The target was a glutaredoxin from Chloroflexota.

Target sequence: MIKLYRKENSQQADAIEAEFHEMVLGYDREVVDEKSAAQMFGMETRLPVITNNEKVVSGGEIPAYIKELKQLMHDWQLFQGDFCYVDDDGEVC

Starting minibinder sequence: HIEIYEHDGIIEIEVDANGFYLIVEIEKDDIYMWLYTNGVRRFAFIKLTEERLRQIYDFILKIQ

Structure prediction before any mutation:
């Protein structure tokens, strides 16, 4: 499960959610404060934080993770198009 | 976590990892795939080919 831990007012978190929306990616949104985030992820971790089961992504790692998710959703699209319809001129792919 | 089993001449692969739940069903000449991401379901219907099996293997590795 993908979860986004964010502050109530965060432009960075808003941008992350926009990316999740564009990918039609299911995620859970959780608004927390920095104190709670420190208890969950350690004193050096700052919001926003993306988790995926045991994976924890924060800070400078977030842009690369978003790109990774985009690539994964693109790879899923590659599984389309194998069954082509047939018209009068033959198989159309 | 990956499970593979067979029933009624169908090979089923279930992958539950990192918030992705993937079902792959291999039938005679066809492959059916379902990808679930926290309530969002995606479906794919593809031909059973060596290239497609390799692509599925690579995809499973990415979600693990």
């Amino acid at each position: 499960m993908i979860k986004l831990y964010r502050k109530e007012n965060s432009q960075q978190a808003d941008a992350i959610e926009a990316e999740f929306h564009e990918m039609v990616l299911g995620y859970d949104r959780e608004v927390v404060d920095e104190k709670s985030a420190a208890q969950m992820f350690g004193m050096e971790t700052r919001l926003p934080v993306i988790t995926n089961n045991e994976k924890v992504v924060s800070g400078g790692e977030i842009p690369a993770y978003i790109k990774e998710l985009k690539q994964l959703m693109h790879d899923w699209q590659l599984f389309q198009g194998d069954f082509c319809y047939v018209d009068d001129d033959g198989e159309v792919c | 976590h990956i499970e593979i089993y067979e029933h009624d001449g169908i090979i089923e692969i279930e992958v539950d990892a990192n918030g992705f739940y993937l079902i792959v069903e291999i039938e005679k000449d066809d492959i059916y795939m379902w990808l679930y991401t926290n309530g969002v379901r995606r479906f794919a219907f593809i031909k059973l080919t060596e290239e497609r099996l390799r692509q599925i293997y690579d995809f499973i590795l990415k979600i693990q």

All structures and outcomes were computed predictions, with nothing measured in a laboratory.

## Trial 1

According to the structural model, p.Phe45His, p.Ile46Val and p.Lys62Arg together left binding about where it was in the starting design. Each new side chain kept its predecessor's partners: His45 lay against target Phe83, Val46 against target Phe79 and Asp82, and Arg62 touched target Leu72 while forming a salt bridge with target Asp75. A ring, a branched hydrophobe and a positive charge had each been replaced in kind, which probably explained the tolerance. The starting design remained the running best.

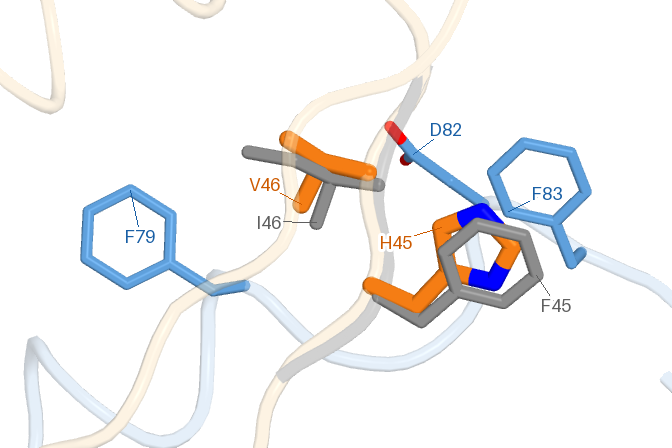
Binder edits p.Ile46Val and p.Phe45His, with old side chains in gray, new ones in orange, and target Phe79, Asp82 and Phe83 in blue. Dashes in these pictures mark polar contacts in a single prediction; the discussion ignores those that don't recur across predictions.

## Trial 2

The variant with p.His1Ser, p.Phe45His and p.Leu48Pro was expected to gain affinity for the target. Binder positions 1 and 48 had no lasting contact with the target before or after, and His45 simply took over the packing against target Phe83. Elsewhere, binder Ala44 and Ile46 lost contact with target Phe79 and Asp82, respectively. The contacts did not explain the gain, and no single edit could be credited. All three were carried forward in the new running best.

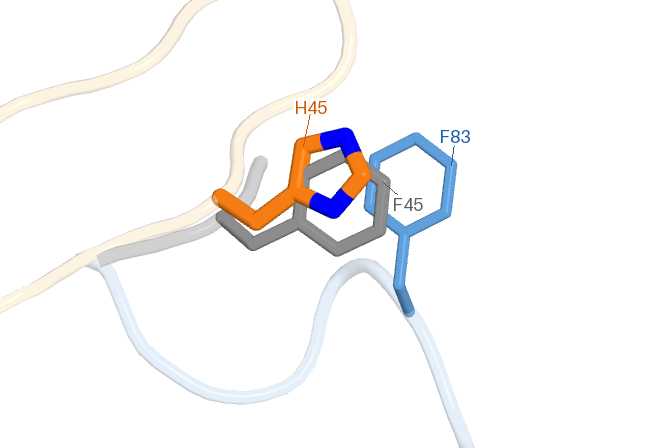
Binder edit p.Phe45His beside target Phe83.

## Trial 3

With p.Trp34Tyr, p.Lys47Asn and p.Arg52Asn, affinity was estimated to be far lower than that of the running best, and the variant could not be placed reliably on the target. Binder Trp34 had only grazed the target, but Lys47 had lain against target Asp82 and Phe83. Binder Arg52 had formed a salt bridge with that same aspartate and a hydrogen bond to the backbone of target Leu78. Two short, neutral amides were plausibly poor substitutes for long cations beside an acidic residue.

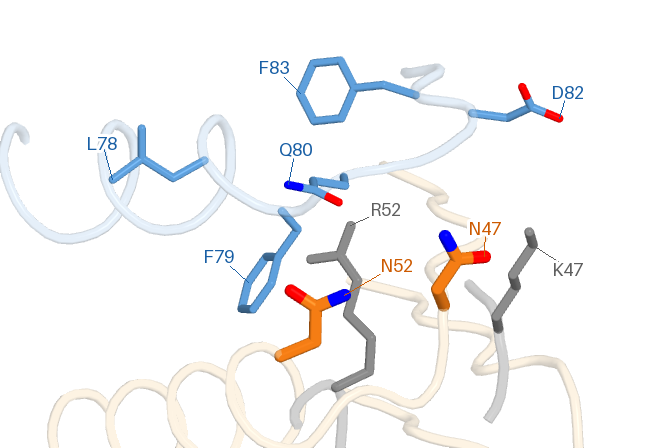
Binder edits p.Arg52Asn and p.Lys47Asn with target Leu78, Phe79, Asp82 and Phe83.

## Trial 4

For p.Phe20Trp, p.Met33Asp and p.Asn38Tyr, the computed verdict was a strong destabilization of binding, and no dependable complex emerged. In the running best, binder Phe20 sat among target Leu25, Leu69, Leu72 and Met73, Met33 met target Trp76 and Phe79, and Asn38 touched target Gly26. Burying a carboxylate against aromatic rings is generally costly, and the two larger side chains may have crowded their sites, but these effects could not be separated.

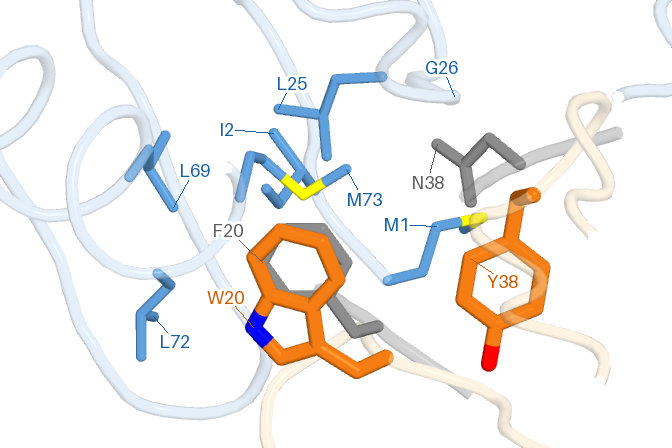
Binder edits p.Phe20Trp and p.Asn38Tyr with target Leu25, Gly26, Leu69, Leu72 and Met73.

## Trial 5

Introducing p.Leu22Tyr, p.Phe43Val and p.Ala44Glu greatly decreased the binder's predicted affinity and left its position uncertain. Binder Ala44 had rested against target Trp76, which Leu22 only brushed, while Phe43 had made a backbone hydrogen bond to target Gln80. A glutamate and a bulky tyrosine may have fitted poorly around the target's indole ring.

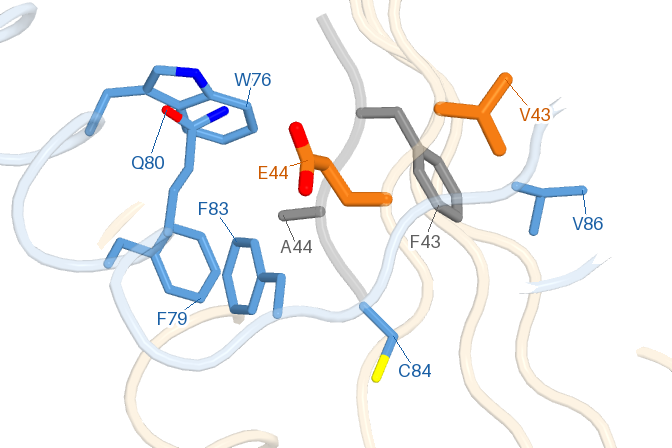
Binder edits p.Ala44Glu and p.Phe43Val with target Trp76, Phe79, Gln80 and Phe83.

## Trial 6

Applied to the running best, p.Arg42Trp, p.Phe43Pro and p.Lys62Arg were predicted to be detrimental to binding. Binder Arg42 had hydrogen-bonded to the backbone of target Met23 and Val24. Tryptophan preserved the packing against target Met73 and Trp76 and also touched Val24, but made neither bond. Binder Pro43 retained the backbone bond to target Gln80, and Arg62 the salt bridge to target Asp75, so the lost bonds at position 42 seemed the likeliest cause.

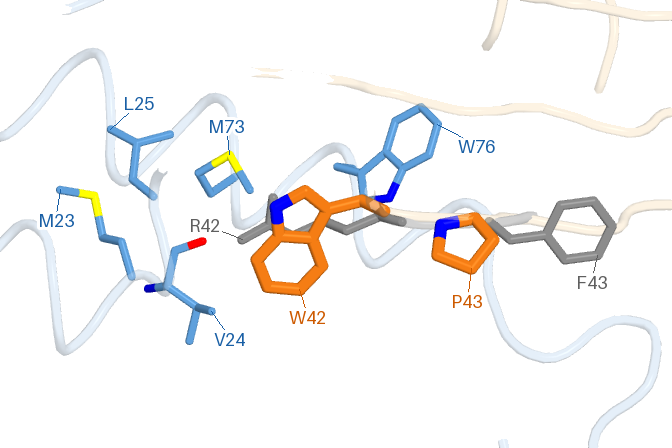
Binder edits p.Arg42Trp and p.Phe43Pro with target Met23, Val24, Met73 and Trp76.

## Trial 7

According to the structural model, p.Asp30Leu, p.Arg52Leu and p.Gln55Leu sharply decreased binding, leaving no trustworthy arrangement of the chains. Binder Asp30 had scarcely reached target Phe83, whereas the helix residues Arg52 and Gln55 had both leaned on target Phe79. Leucine could in principle pack against that ring, but could not replace the arginine's salt bridge or side-chain hydrogen bond. As in trial 3, Arg52 was implicated without being isolated.

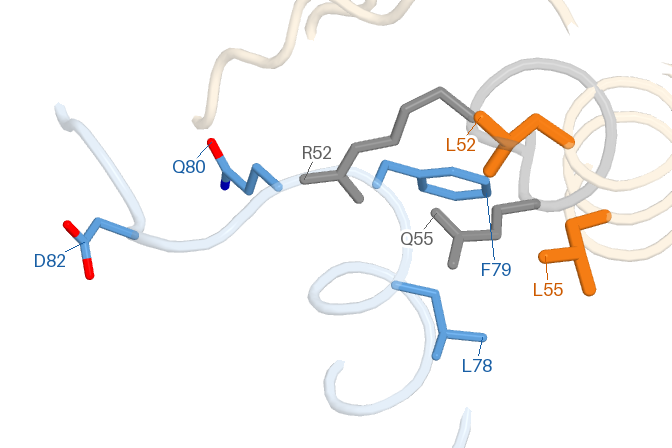
Binder edits p.Arg52Leu and p.Gln55Leu with target Leu78, Phe79, Gln80 and Asp82.

## Trial 8

The p.Lys62Arg variant was expected to keep roughly the affinity of the running best. Near the end of the binder's helix, either residue formed a salt bridge with target Asp75, and arginine added a contact with target Leu72. The two cations appeared interchangeable here, and lysine was retained.

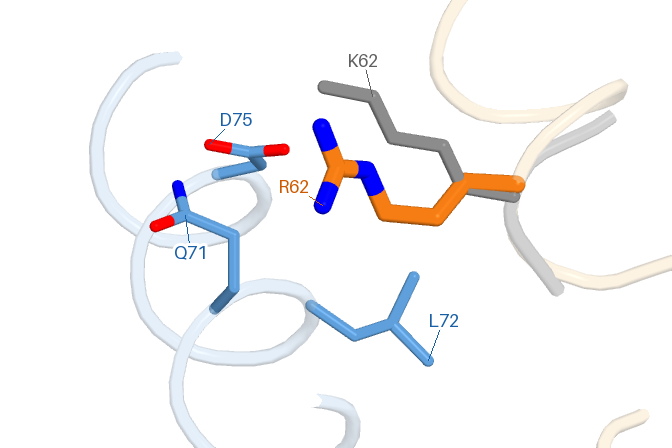
Binder edit p.Lys62Arg with target Gln71, Leu72 and Asp75.

## Trial 9

The affinity of the p.Met33Val, p.Asn38His and p.Ile63Pro variant was estimated to be far below that of the running best, and its placement was unreliable. Valine may have lacked the reach of binder Met33 toward target Trp76 and Phe79, and histidine may have fitted less well than Asn38 against target Gly26. Binder Ile63 had made only glancing contact with target Leu72, although proline could have disturbed the end of the helix.

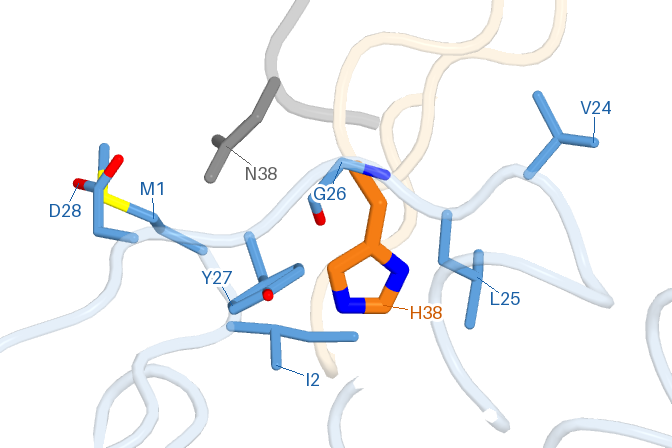
Binder edit p.Asn38His, with the variant laid onto the earlier design's pose, near target Met1, Ile2, Gly26 and Tyr27.

## Trial 10

The combination of p.Asn18Leu, p.Arg42Val and p.Phe59Tyr was classed as destabilizing for predicted binding. Binder Leu18 kept a backbone hydrogen bond to target Asn52 and gained packing against target Leu72, while Tyr59 added a hydrogen bond to the backbone of that target leucine. Binder Val42 still touched target Trp76 but lost target Met73 and the bonds to Met23 and Val24. The added contacts apparently failed to make up for the arginine.

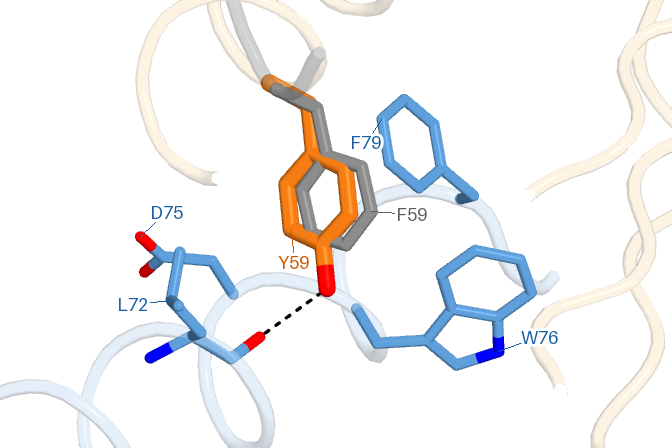
Binder edit p.Phe59Tyr with target Leu72, Asp75, Trp76 and Phe79.

## Trial 11

Introducing p.Thr37Asn into the binder greatly increased its predicted affinity. On the fourth strand, threonine had rested against target Leu25, whereas asparagine hydrogen-bonded to the backbone of target Gly26. Binder Phe20 and Asn38 now also reached target Ile2, and Val40 met target Gly26, although Arg42 lost its contact with target Met73 and Phe43 its bond to target Gln80.

A short amide is well suited to pairing with exposed peptide groups, and this one probably helped seat the neighbouring binder residues against the target loop. The edit was carried forward in the new running best.

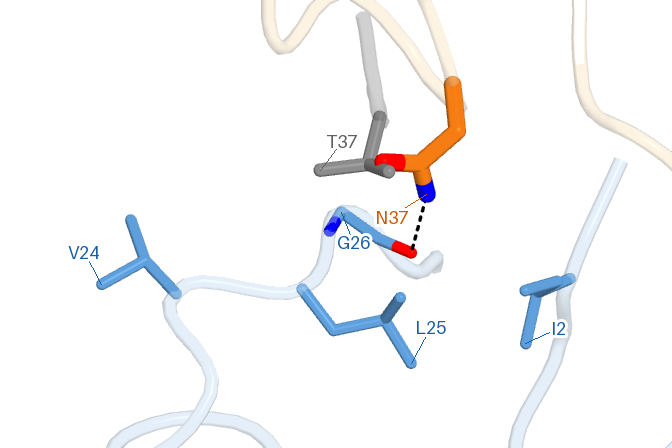
Binder edit p.Thr37Asn with target Ile2, Val24, Leu25 and Gly26.

## Trial 12

Applied to this binder, p.Phe43Pro was predicted to be neutral for binding and was not kept. Both residues merely skimmed target Trp76 and Gln80, so the phenyl ring probably contributed little. Two of the edits in trial 6 had now been tolerated alone, which pointed to p.Arg42Trp as the harmful one, although the proline was tested here on a later design.

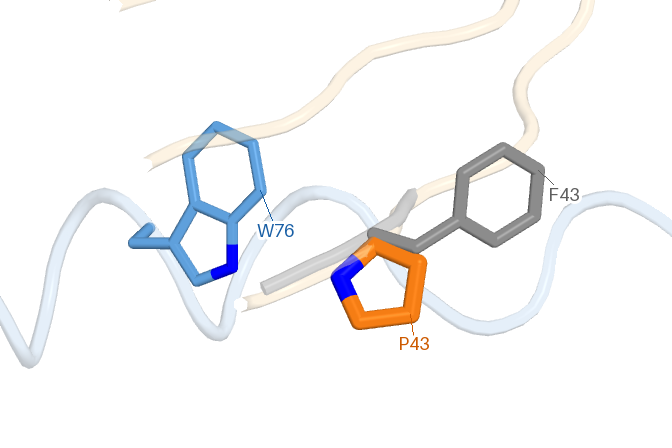
Binder edit p.Phe43Pro beside target Trp76.

## Trial 13

According to the structural model, p.Ile63Phe left binding essentially unaffected. Both side chains lay against target Leu72, and binder Arg42 and Lys62 picked up contacts with target Met73 and Leu72, respectively. A larger hydrophobe at the end of the helix seemed to offer no advantage, and isoleucine stayed.

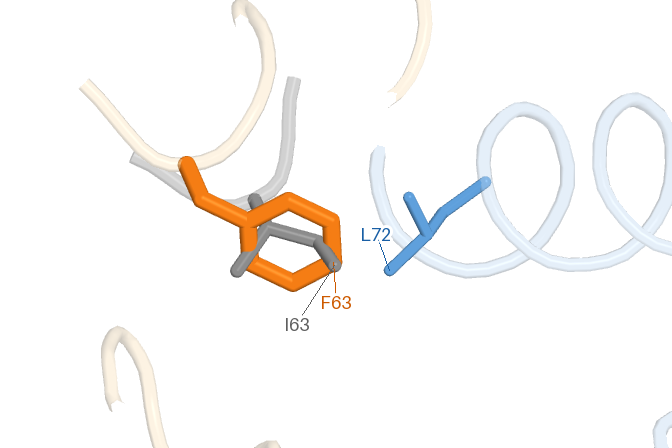
Binder edit p.Ile63Phe beside target Leu72.

## Trial 14

The p.Lys47Ser variant was expected to bind about as well as the running best. Serine gave up the lysine's packing against target Asp82 and Phe83 but preserved the backbone hydrogen bond to Asp82. This binder loop position apparently needed neither length nor charge, which strengthened the suspicion on p.Arg52Asn in trial 3. The edit was not carried forward.

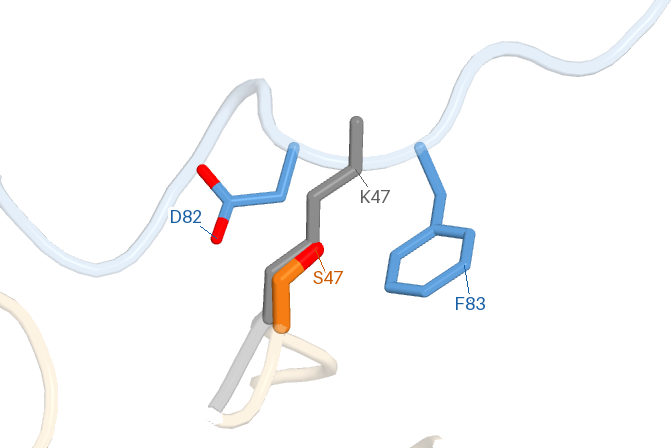
Binder edit p.Lys47Ser with target Asp82 and Phe83.

## Trial 15

With p.Phe20Arg, p.Phe43Lys and p.Ala44Leu, affinity was estimated to be much lower than that of the running best, and no convincing complex was obtained. Binder Phe20 had occupied a nonpolar patch of target Ile2, Leu25, Leu69, Leu72 and Met73, probably an unfavorable setting for arginine's charge. Leucine may also have been too large where binder Ala44 had fitted against target Trp76 and Phe79.

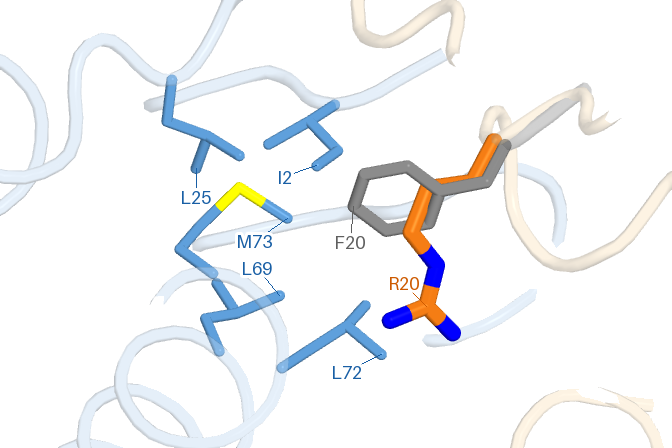
Binder edit p.Phe20Arg, with the variant laid onto the earlier design's pose, near target Ile2, Leu25, Leu69, Leu72 and Met73.

## Trial 16

For p.Phe59Val, the computed verdict on binding was neutral. From the binder's helix, phenylalanine had spanned target Leu72, Asp75, Trp76 and Phe79, of which valine reached only Phe79. New packing by binder Leu22, Arg42 and Lys62 may have compensated, or the ring may have mattered less than its broad contact suggested. The running best kept its phenylalanine.

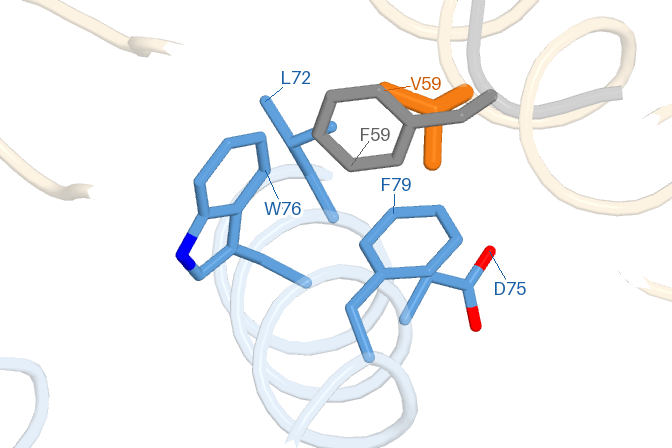
Binder edit p.Phe59Val with target Leu72, Asp75, Trp76 and Phe79.

## Trial 17

Introducing p.Asp30Phe, p.Asn38Leu and p.Lys47Phe steeply decreased the modelled affinity. Binder positions 30 and 47 kept their former contacts. Binder Leu38 still met target Met1, Gly26 and Tyr27, but lost the asparagine's packing against target Ile2 and its hydrogen bond to that residue's backbone. Binder Phe20, Val40 and Arg52 also lost contacts. Since leucine resembles asparagine in size, the missing amide was a plausible cause, though it was not tested alone.

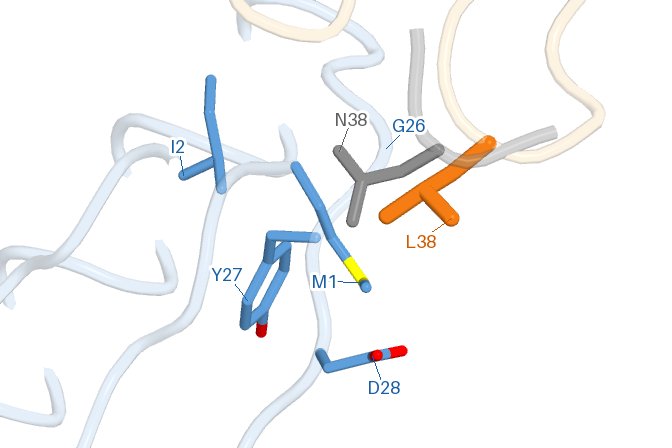
Binder edit p.Asn38Leu with target Met1, Ile2, Gly26 and Tyr27.

## Trial 18

Applied together, p.Phe20Tyr, p.Asn37His and p.Arg42Leu were predicted to be severely detrimental to binding. Binder Tyr20 lost the nonpolar patch and only grazed target Leu72, and His37 found no stable partner. Binder Leu42 packed against target Met73 and Trp76 without bonding to Val24, while the unedited Asn38 lost its hold on target Met1 and Ile2. Packing and hydrogen bonding had deteriorated together, and any of the edits could have contributed.

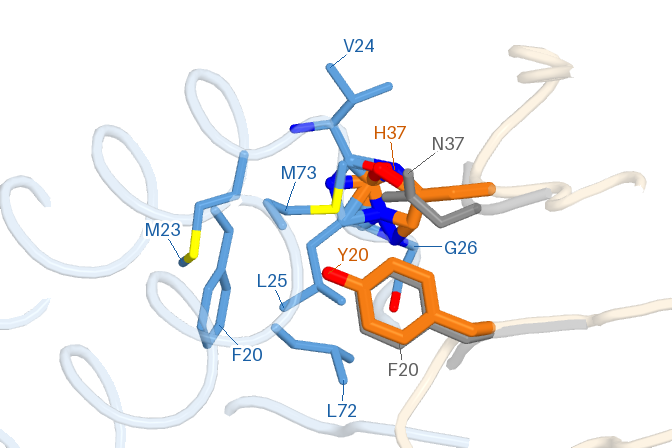
Binder edits p.Phe20Tyr and p.Asn37His, with the old binder laid onto the new pose, near target Val24, Leu25, Gly26 and Leu72.

## Trial 19

According to the structural model, p.Asn37Arg greatly decreased binding. Arginine lay against target Leu25 and Met73 instead of bonding to the backbone of Gly26. The contacts of binder Phe20 with target Ile2 and binder Val40 with target Gly26, both gained with Asn37, disappeared. Arginine is also a good hydrogen-bond donor, so the site appeared to favor asparagine's length and geometry over polarity alone.

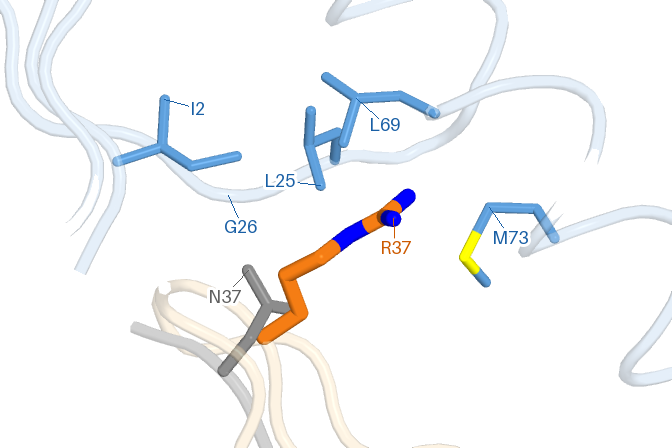
Binder edit p.Asn37Arg with target Ile2, Leu25, Gly26 and Met73.

## The final design

The best design overall came from trial 11. It carried p.His1Ser, p.Thr37Asn, p.Phe45His and p.Leu48Pro, had a confidently modelled interface, and was predicted to bind far better than the starting design.

Final sequence: SIEIYEHDGIIEIEVDANGFYLIVEIEKDDIYMWLYNNGVRRFAHIKPTEERLRQIYDFILKIQ

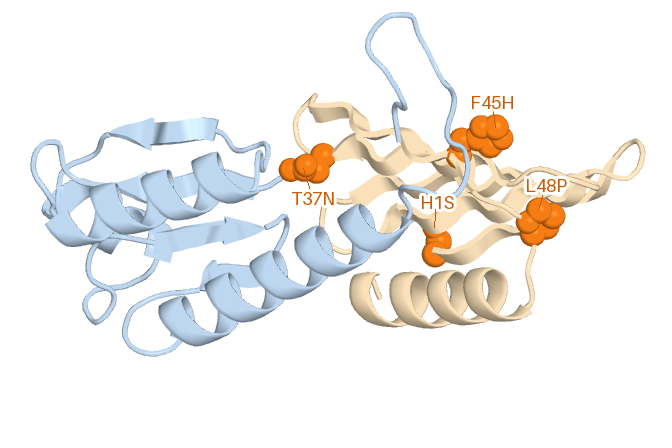
The whole final complex, with the target in pale blue, the binder in pale orange and the side chains that differ from the start as orange spheres.

Above all, the predictions favored binder side chains that hydrogen-bonded to the target's backbone. The clearest case was Asn37, bonded to target Gly26, where single edits showed both threonine and arginine to be far poorer. Combined edits also supported Asn38 beside target Ile2, Arg42 beside target Val24, and Arg52, which bonded to the backbone of target Leu78 and Gln80 and paired with Asp82.

Alongside these polar anchors, the predictions favored nonpolar packing, again on the evidence of combined edits: binder Phe20 in the patch around target Leu25 and Leu72, and a flexible Met33 and a small Ala44 against target Trp76 and Phe79. Binder positions 43, 47, 59, 62 and 63 each tolerated a substitution without predicted gain. The changes to avoid, by these predictions, were charge or extra bulk at the nonpolar sites, a long side chain at position 37, and hydrophobic replacements for the asparagines and arginines that held the target's backbone.